# Side-chain substitutions in a minibinder against a resolvase-like protein

The surface that the binder covers on this resolvase-like protein from Promicromonospora centers on an exposed helix, where arginines lie among small hydrophobic residues. It extends to the adjoining loop, the N-terminal segment and a helix near the C-terminus. All structures and binding effects described here are computed, and none is measured.

Target sequence: MNAPRPVAIGHVYGADDLLVKRQRAEVTRYVVAEGLALADVLHDHGDRLTTSQVADAARQLGAAVVVLLSRSRLAAASTRLASELEQHGIRCVLLGAVPRPTVRPGRPRRSCSRSAVAGLASA

Starting binder, 67 residues: SLRKIIKEARKLEKKPNPDTLYYIFDKLQKFLMANGGSISEKEWKIIKDLFEILLEKIEELEEEEEQ

Computed backbone of the complex, before any changes:
Amino acid sequence: MNAPRPVAIGHVYGADDLLVKRQRAEVTRYVVAEGLALADVLHDHGDRLTTSQVADAARQLGAAVVVLLSRSRLAAASTRLASELEQHGIRCVLLGAVPRPTVRPGRPRRSCSRSAVAGLASA
Amino acid sequence: SLRKIIKEARKLEKKPNPDTLYYIFDKLQKFLMANGGSISEKEWKIIKDLFEILLEKIEELEEEEEQ
């Protein structure tokens, strides 16, 4: 019998398609790393989703985790959102902008990206 | 299906560019949203490994685009 994975939703913000895709990838990366089931990713096109609207969506979807990004308009309200969600047993996670400072541009740290995907195919 | 997504990722890994890599991310995300409550431990490992590989490649390509 398999235990169900806890459910997460994400929140991404913006109208720029590439930036939204990057945010979706970061939300999904976190969800996969934590072993969560991703139920939905809320996309705020600048329509100003409120903390209450995010909390309502999380409760309706049975989410245990809400994932926000630092570019979200809700990042400044994350303390209030976290408090509201905690009353329902829902964790609020803010993915900080991982600073990508001016990287050492001559030295790739993890550049051994051969056909590693080929190793994921059938046995 | 996850097998289809892996096959497509293998084809695109040979000539990666940001658009094709994000296309694969979109398919994986949709798979996760459709199957999130029923994903087996084996499938999670495959997805996790694939995400790490794809994100590393995107970071490499985006570094090339920055000033």

The binder meets this surface mainly through its second and third helices. Each mutant is made from the best design so far and compared with it, and its substitutions are carried forward only where stated.

## The central target helix and its flanks

Against the target, Y22→I with W44→Y makes for a worse binder in the prediction. In the starting binder, Y22 of helix 2 lies against target L18, K21 and R22, while W44 of helix 3 covers target R5, V32 and G35. The mutant yields no reliable pose, so the effect cannot be traced to either site.

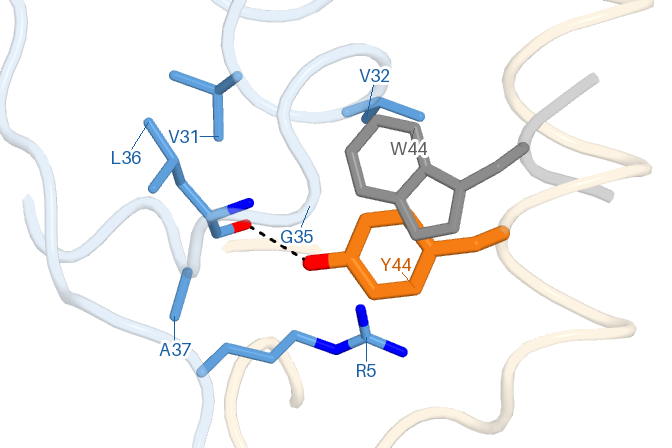
W44→Y near target R5, V32 and G35, with the old side chain in gray, the new one in orange and target residues in blue. Throughout, dashed lines are the polar contacts of just the one model drawn; the description keeps to bonds found in a majority of the models.

Q29→M with L55→F likely gives a better binder, by prediction, and both are carried forward. In helix 2, M29 trades the glutamine's hydrogen bonds to target R24 and T28 for nonpolar contact with R24, T28 and V41. In helix 3, F55 reaches target A25 and E26 as well as R29, which the leucine already touched. Broader nonpolar coverage may explain the gain, although the pose also shifts.

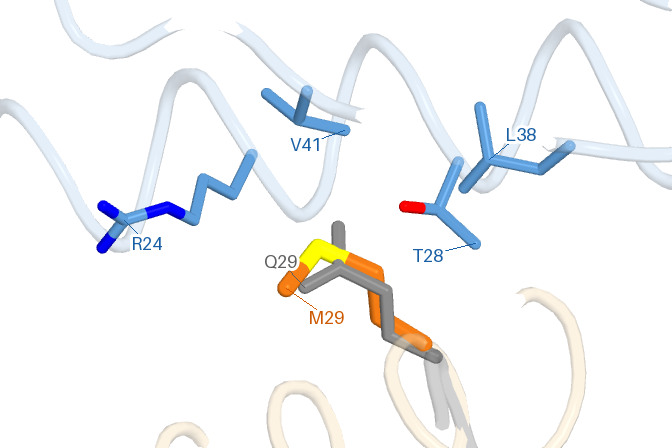
Q29→M among target R24, T28, L38 and V41.

L32→E, E52→A, F55→G and Q67→L together are predicted to render the binder far less potent at binding, and no credible pose emerges. The set places a charge beside target V32 and L38, removes the salt bridge from E52 to target R29 and strips away the F55 ring. Any of these could be costly, whereas terminal Q67 had no stable contact to lose.

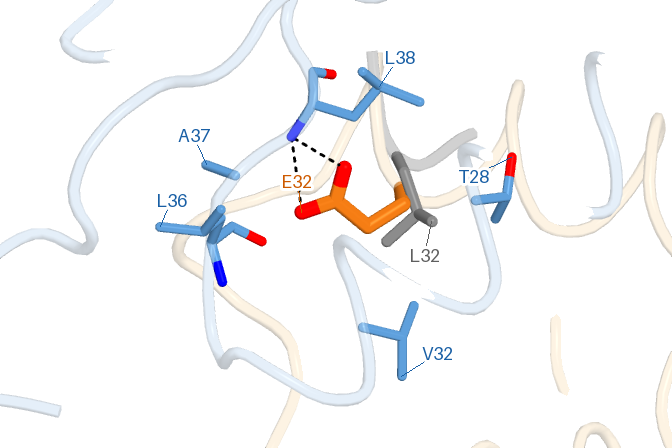
L32→E near target T28, V32 and L38.

Carrying M33→Q, E52→H, E59→F and Q67→H, the binder is expected to attach far less firmly. M33 had rested against target L38, A39 and D40, and both glutamates had paired with target R29. Losing those acidic partners is a plausible cause, but the new complex is too uncertain to inspect.

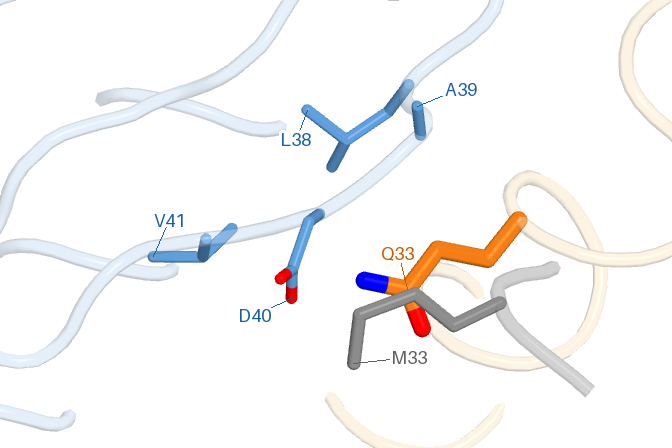
M33→Q beside target L38, A39 and D40.

## The target's N-terminal segment and neighboring helix face

W44→M alone makes for a better predicted binder and is retained. Methionine keeps the tryptophan's contacts with target R5 and V32 but gives up G35 and L36. Binder L32 now settles against target V32, and the backbone of binder I39 hydrogen-bonds to target R5, although M29 loses target V41. A slimmer, flexible side chain may let the neighboring residues seat more closely.

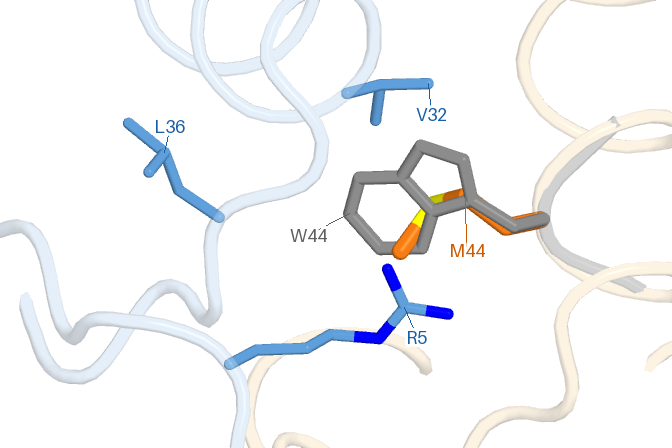
W44→M near target R5, V32 and L36, with the old binder laid onto the new pose.

With M29→H and I47→V, the modelled binder is likely poorer than the best design so far. H29 hydrogen-bonds to target T28 and touches R24 and V41, the shorter V47 still meets target V32, and the pose moves. The new hydrogen bond may not compensate for reduced hydrophobic bulk at the two sites.

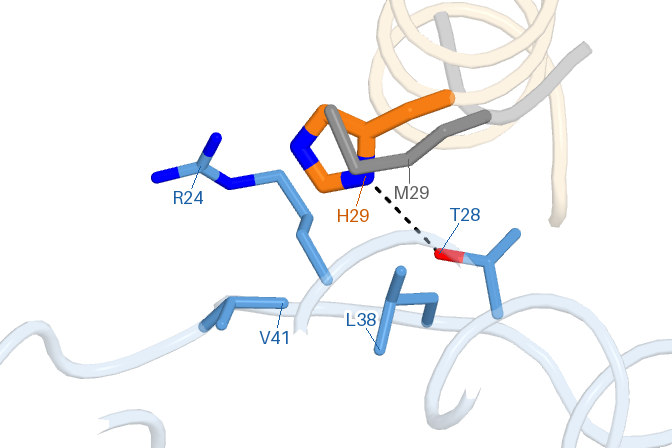
M29→H among target R24, T28, L38 and V41.

I39→Y with K48→N may render the binder less potent, according to the prediction. Y39, in the loop between binder helices 2 and 3, keeps the backbone hydrogen bond to target R5 and adds contact with that residue. N48 retains target V32 but loses A33, which the longer lysine reached, and that may outweigh the addition.

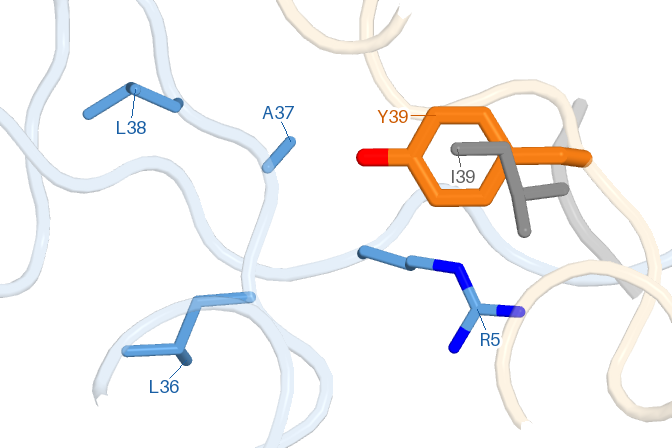
I39→Y near target R5, L36, A37 and L38.

Carrying Y22→E, L32→W, E52→Y and F55→K, the binder is predicted to attach much less firmly, with no dependable pose. The set replaces both aromatic rings on the central target helix with charges, adds bulk beside target V32 and removes the salt bridge to target R29. Their separate costs are unknown.

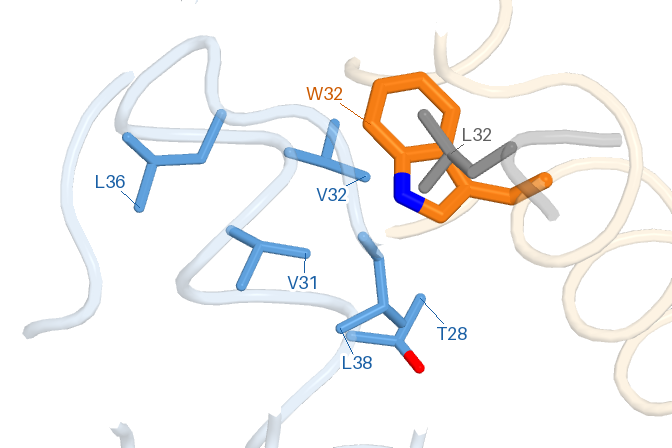
L32→W near target T28, V32 and L38.

G37→Q with F51→W makes for a better binder in the model, and both are kept. Loop residue G37 only grazed target A37, whereas Q37 lies against target P4 and R5 and hydrogen-bonds to the R5 backbone. In helix 3, W51 preserves the phenylalanine's contacts with target T28 and R29 and adds a hydrogen bond to the backbone of A25, which a phenyl ring cannot donate. Either addition could account for the gain.

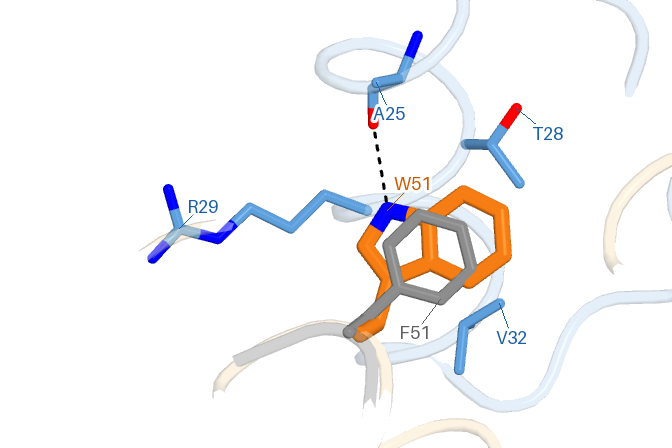
F51→W among target A25, T28, R29 and V32.

## The target's arginine-rich helix face and adjoining loop

E41→D with F55→I likely yields a poorer binder in the prediction. D41, early in helix 3, turns a glancing contact with target R5 into a salt bridge. However, I55 only brushes target R29, where the ring spanned R22, A25, E26 and R29, and binder W51 loses its hydrogen bond. The lost coverage probably outweighs the new charge pair.

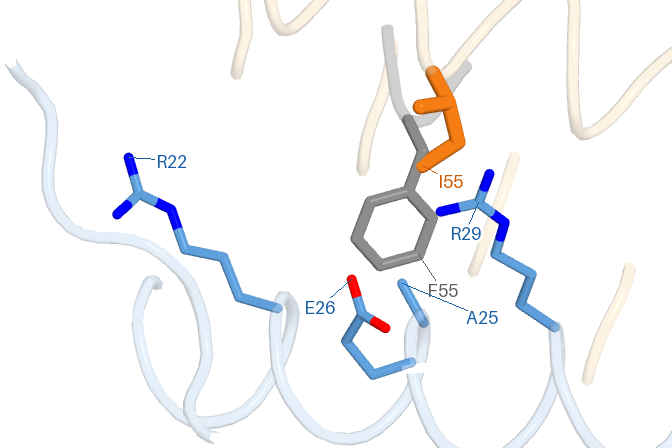
F55→I facing target R22, A25, E26 and R29.

M33→I with E59→I is predicted to leave the binder about equally potent. I33 adds target D40 to the methionine's contacts with L38 and A39. I59 gives up the glutamate's contact with target R100 and only skims nearby residues, while binder F55 and I58 lose target R22. Gains and losses may cancel.

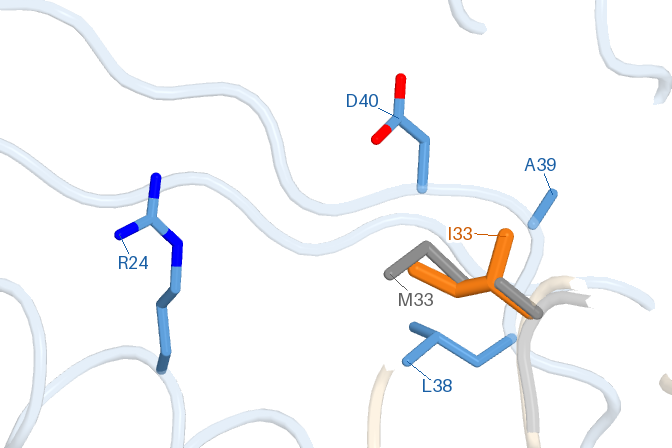
M33→I beside target L38, A39 and D40.

Carrying S40→T, K48→Q, D49→E and E59→Y, the binder is expected to attach with about equal firmness. T40, like the serine, lightly touches target R5, and Q48 preserves the lysine's contacts with target V32 and A33. E49 loses a marginal contact with target L120, and Y59 exchanges target R100 for a hydrogen bond to R29. Position 48 therefore seems not to require a positive charge.

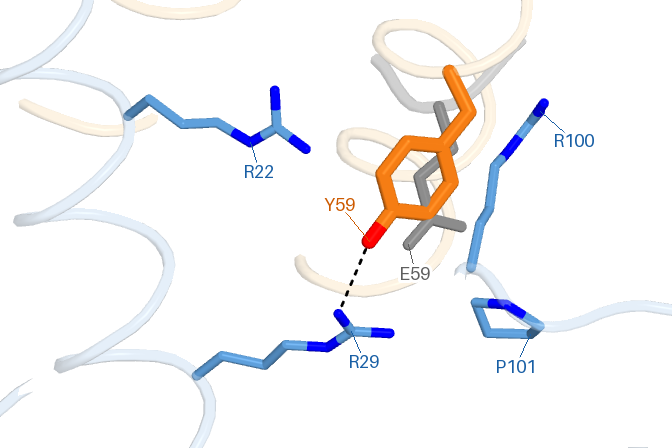
E59→Y near target R22, R29 and R100.

Y22→L with E60→P makes for a worse predicted binder. L22 keeps target K21 and R22 but loses L18, and the pose shifts. Position 60 has no lasting target contact before or after, yet proline could disturb helix 3, so the leucine cannot be assigned the whole loss.

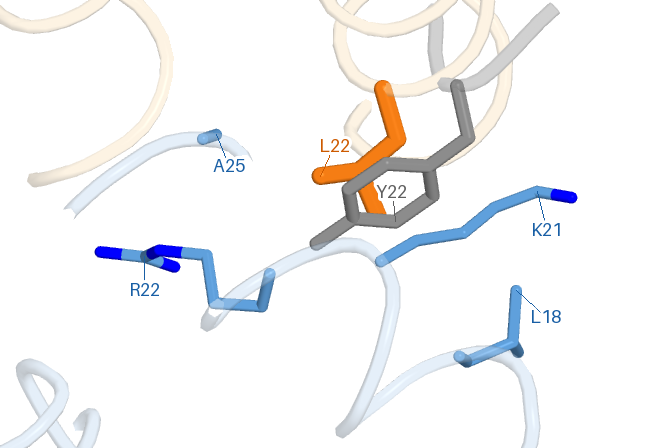
Y22→L near target L18, K21 and R22.

K48→Y on its own is likely, in the model, to give a poorer binder. Tyrosine touches target V32 and A33 just as lysine did, but the binder repositions, with I58 losing target R22 and E59 losing R100. The rigid ring may fit less easily than a long, flexible chain, though the local contacts do not explain the result.

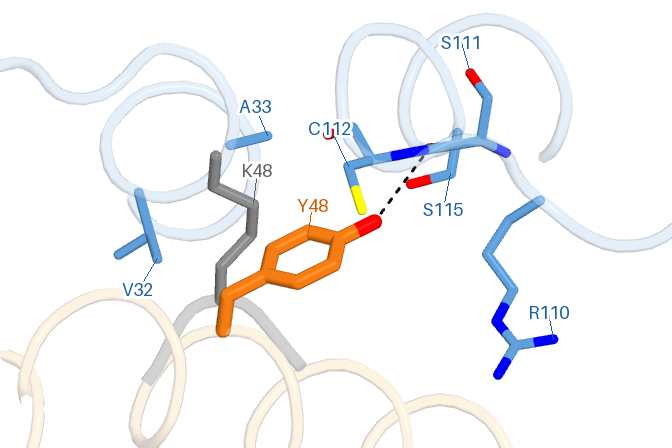
K48→Y near target V32, A33 and S115.

R10→L, F55→R, E56→R and I58→M together may make the binder less potent, as computed. In helix 1, L10 loses the arginine's contact with target V117. R56 and M58 make no sustained contact, where E56 grazed target R110 and C112 and I58 met R22. In the shifted pose, R55 sits close to target R29, so repulsion between like charges plausibly adds to the loss of the ring.

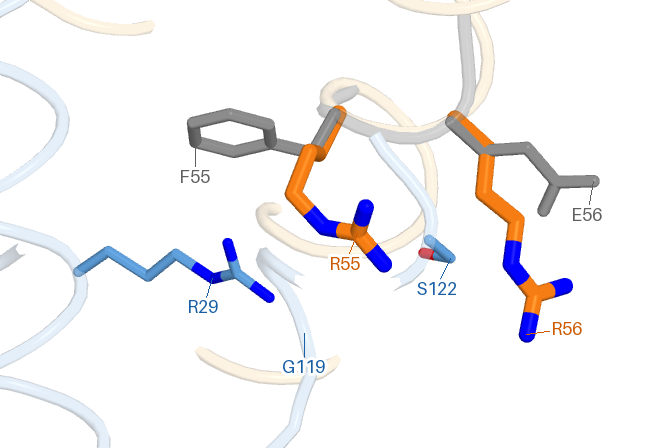
F55→R and E56→R with target R29, G119 and S122, the old binder laid onto the new pose.

Carrying M33→L and E52→Q, the binder is predicted to attach far less firmly. L33 keeps target L38 and A39 and adds D40, while Q52 reduces the salt bridge with target R29 to a hydrogen bond, and the pose changes. Because glutamine is close to glutamate in size, the missing charge is the likelier cause, though it is not tested alone.

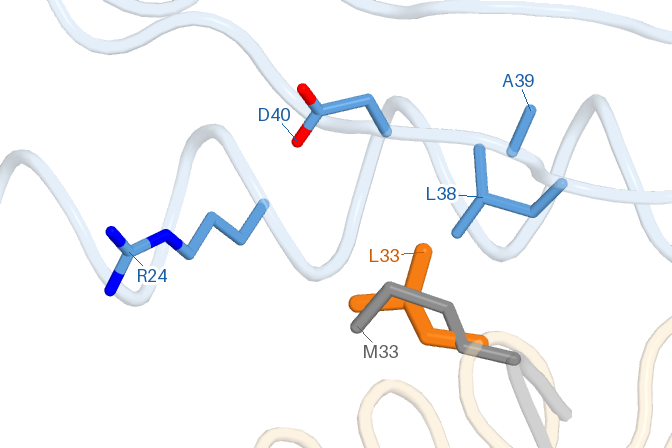
M33→L beside target L38, A39 and D40.

I39→F with F55→M makes for a worse binder in the prediction. F39 retains the backbone hydrogen bond to target R5, and M55 touches the same target residues as the ring it replaces. Binder E59 leaves target R100 and pairs with R22, but also approaches the like charge of target E26. These contacts offer no clear explanation, although a flat ring may cover the site better than methionine.

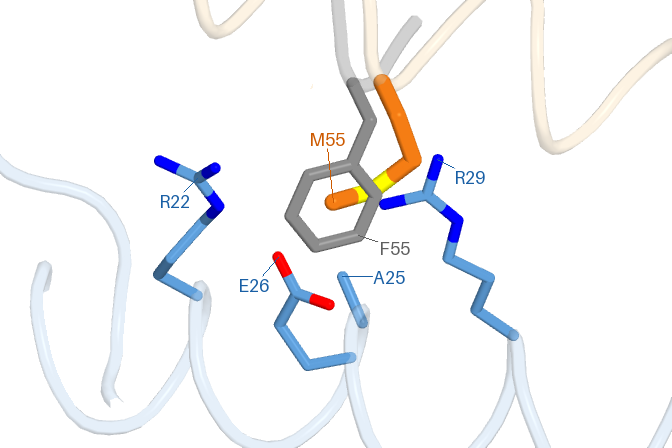
F55→M facing target R22, A25, E26 and R29.

Y22→L with E52→D likely gives a poorer modelled binder. Here L22 retains target L18, K21 and R22, and D52 still forms the salt bridge to target R29. The smaller side chains may seat the binder less well, since M33 loses target A39, I58 loses R22 and E59 loses R100. The decline is milder than in the mutants that remove the charge at position 52.

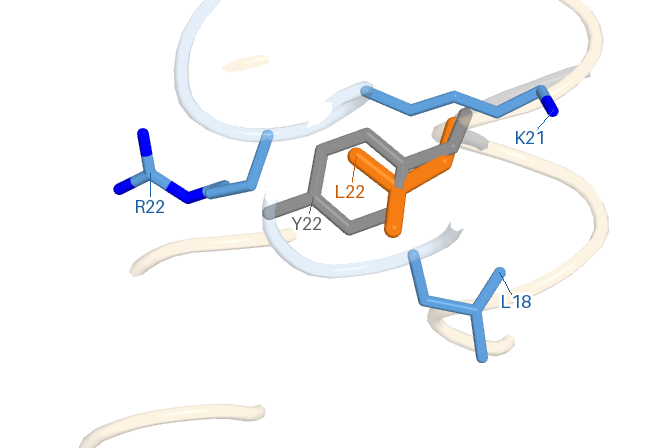
Y22→L near target L18, K21 and R22, with the old binder laid onto the new pose.

D26→E, M33→I, E41→R and K57→M together are predicted to render the binder more potent, and all are retained. In helix 2, D26 had no stable contact, whereas the longer E26 reaches target K21 and forms a salt bridge with R24. I33 again adds target D40. R41 loses a faint contact with target R5, and M57 gains light ones with target R114 and V117. The salt bridge is an attractive explanation, but no mutant isolates it.

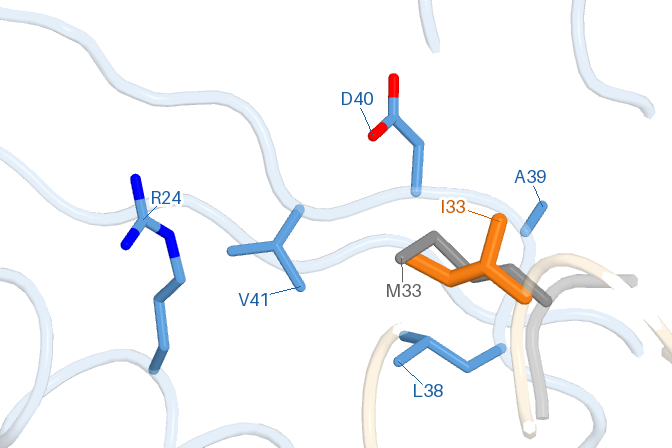
M33→I near target R24, L38, A39 and D40.

## The complete interface

The best design overall carries D26→E, Q29→M, M33→I, G37→Q, E41→R, W44→M, F51→W, L55→F and K57→M. It is predicted to bind far better than the starting binder, and its interface is modelled with confidence.

Final binder: SLRKIIKEARKLEKKPNPDTLYYIFEKLMKFLIANGQSISRKEMKIIKDLWEILFEMIEELEEEEEQ

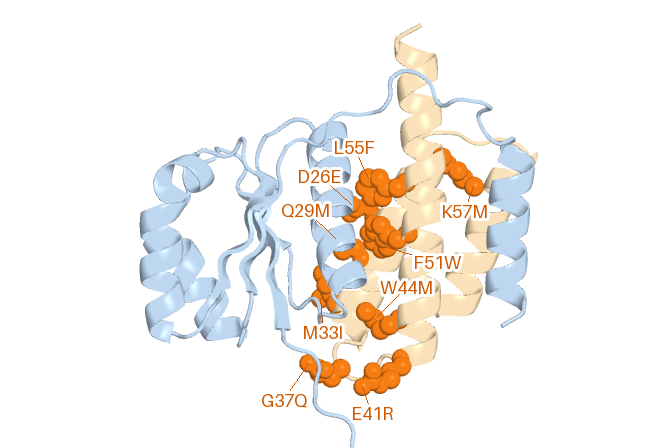
The final complex, with the target in pale blue, the binder in pale orange and side chains that differ from the start as orange spheres.

The predictions favor aromatic side chains at binder positions 22, 51 and 55, covering the central target helix from L18 to R29, with W51 also donating a hydrogen bond. They favor acidic partners for the target's arginines, above all E52 for R29. In the final model, binder E26, E62 and E64 also pair with target R24, R22 and R110, respectively. Most of these preferences are inferred from combined substitutions.

Around target V32 and the loop that follows, the favored binder has nonpolar residues at 29, 32, 33 and 47, methionine in place of tryptophan at 44, and a long, flexible side chain at 48. Q37 and the binder's loop backbone engage target R5, while binder L50 and I53 cover the target's C-terminal helix. The predictions argue against neutralizing E52, replacing the ring at 22 or 55, putting tyrosine at 48, or bringing a positive charge close to target R29.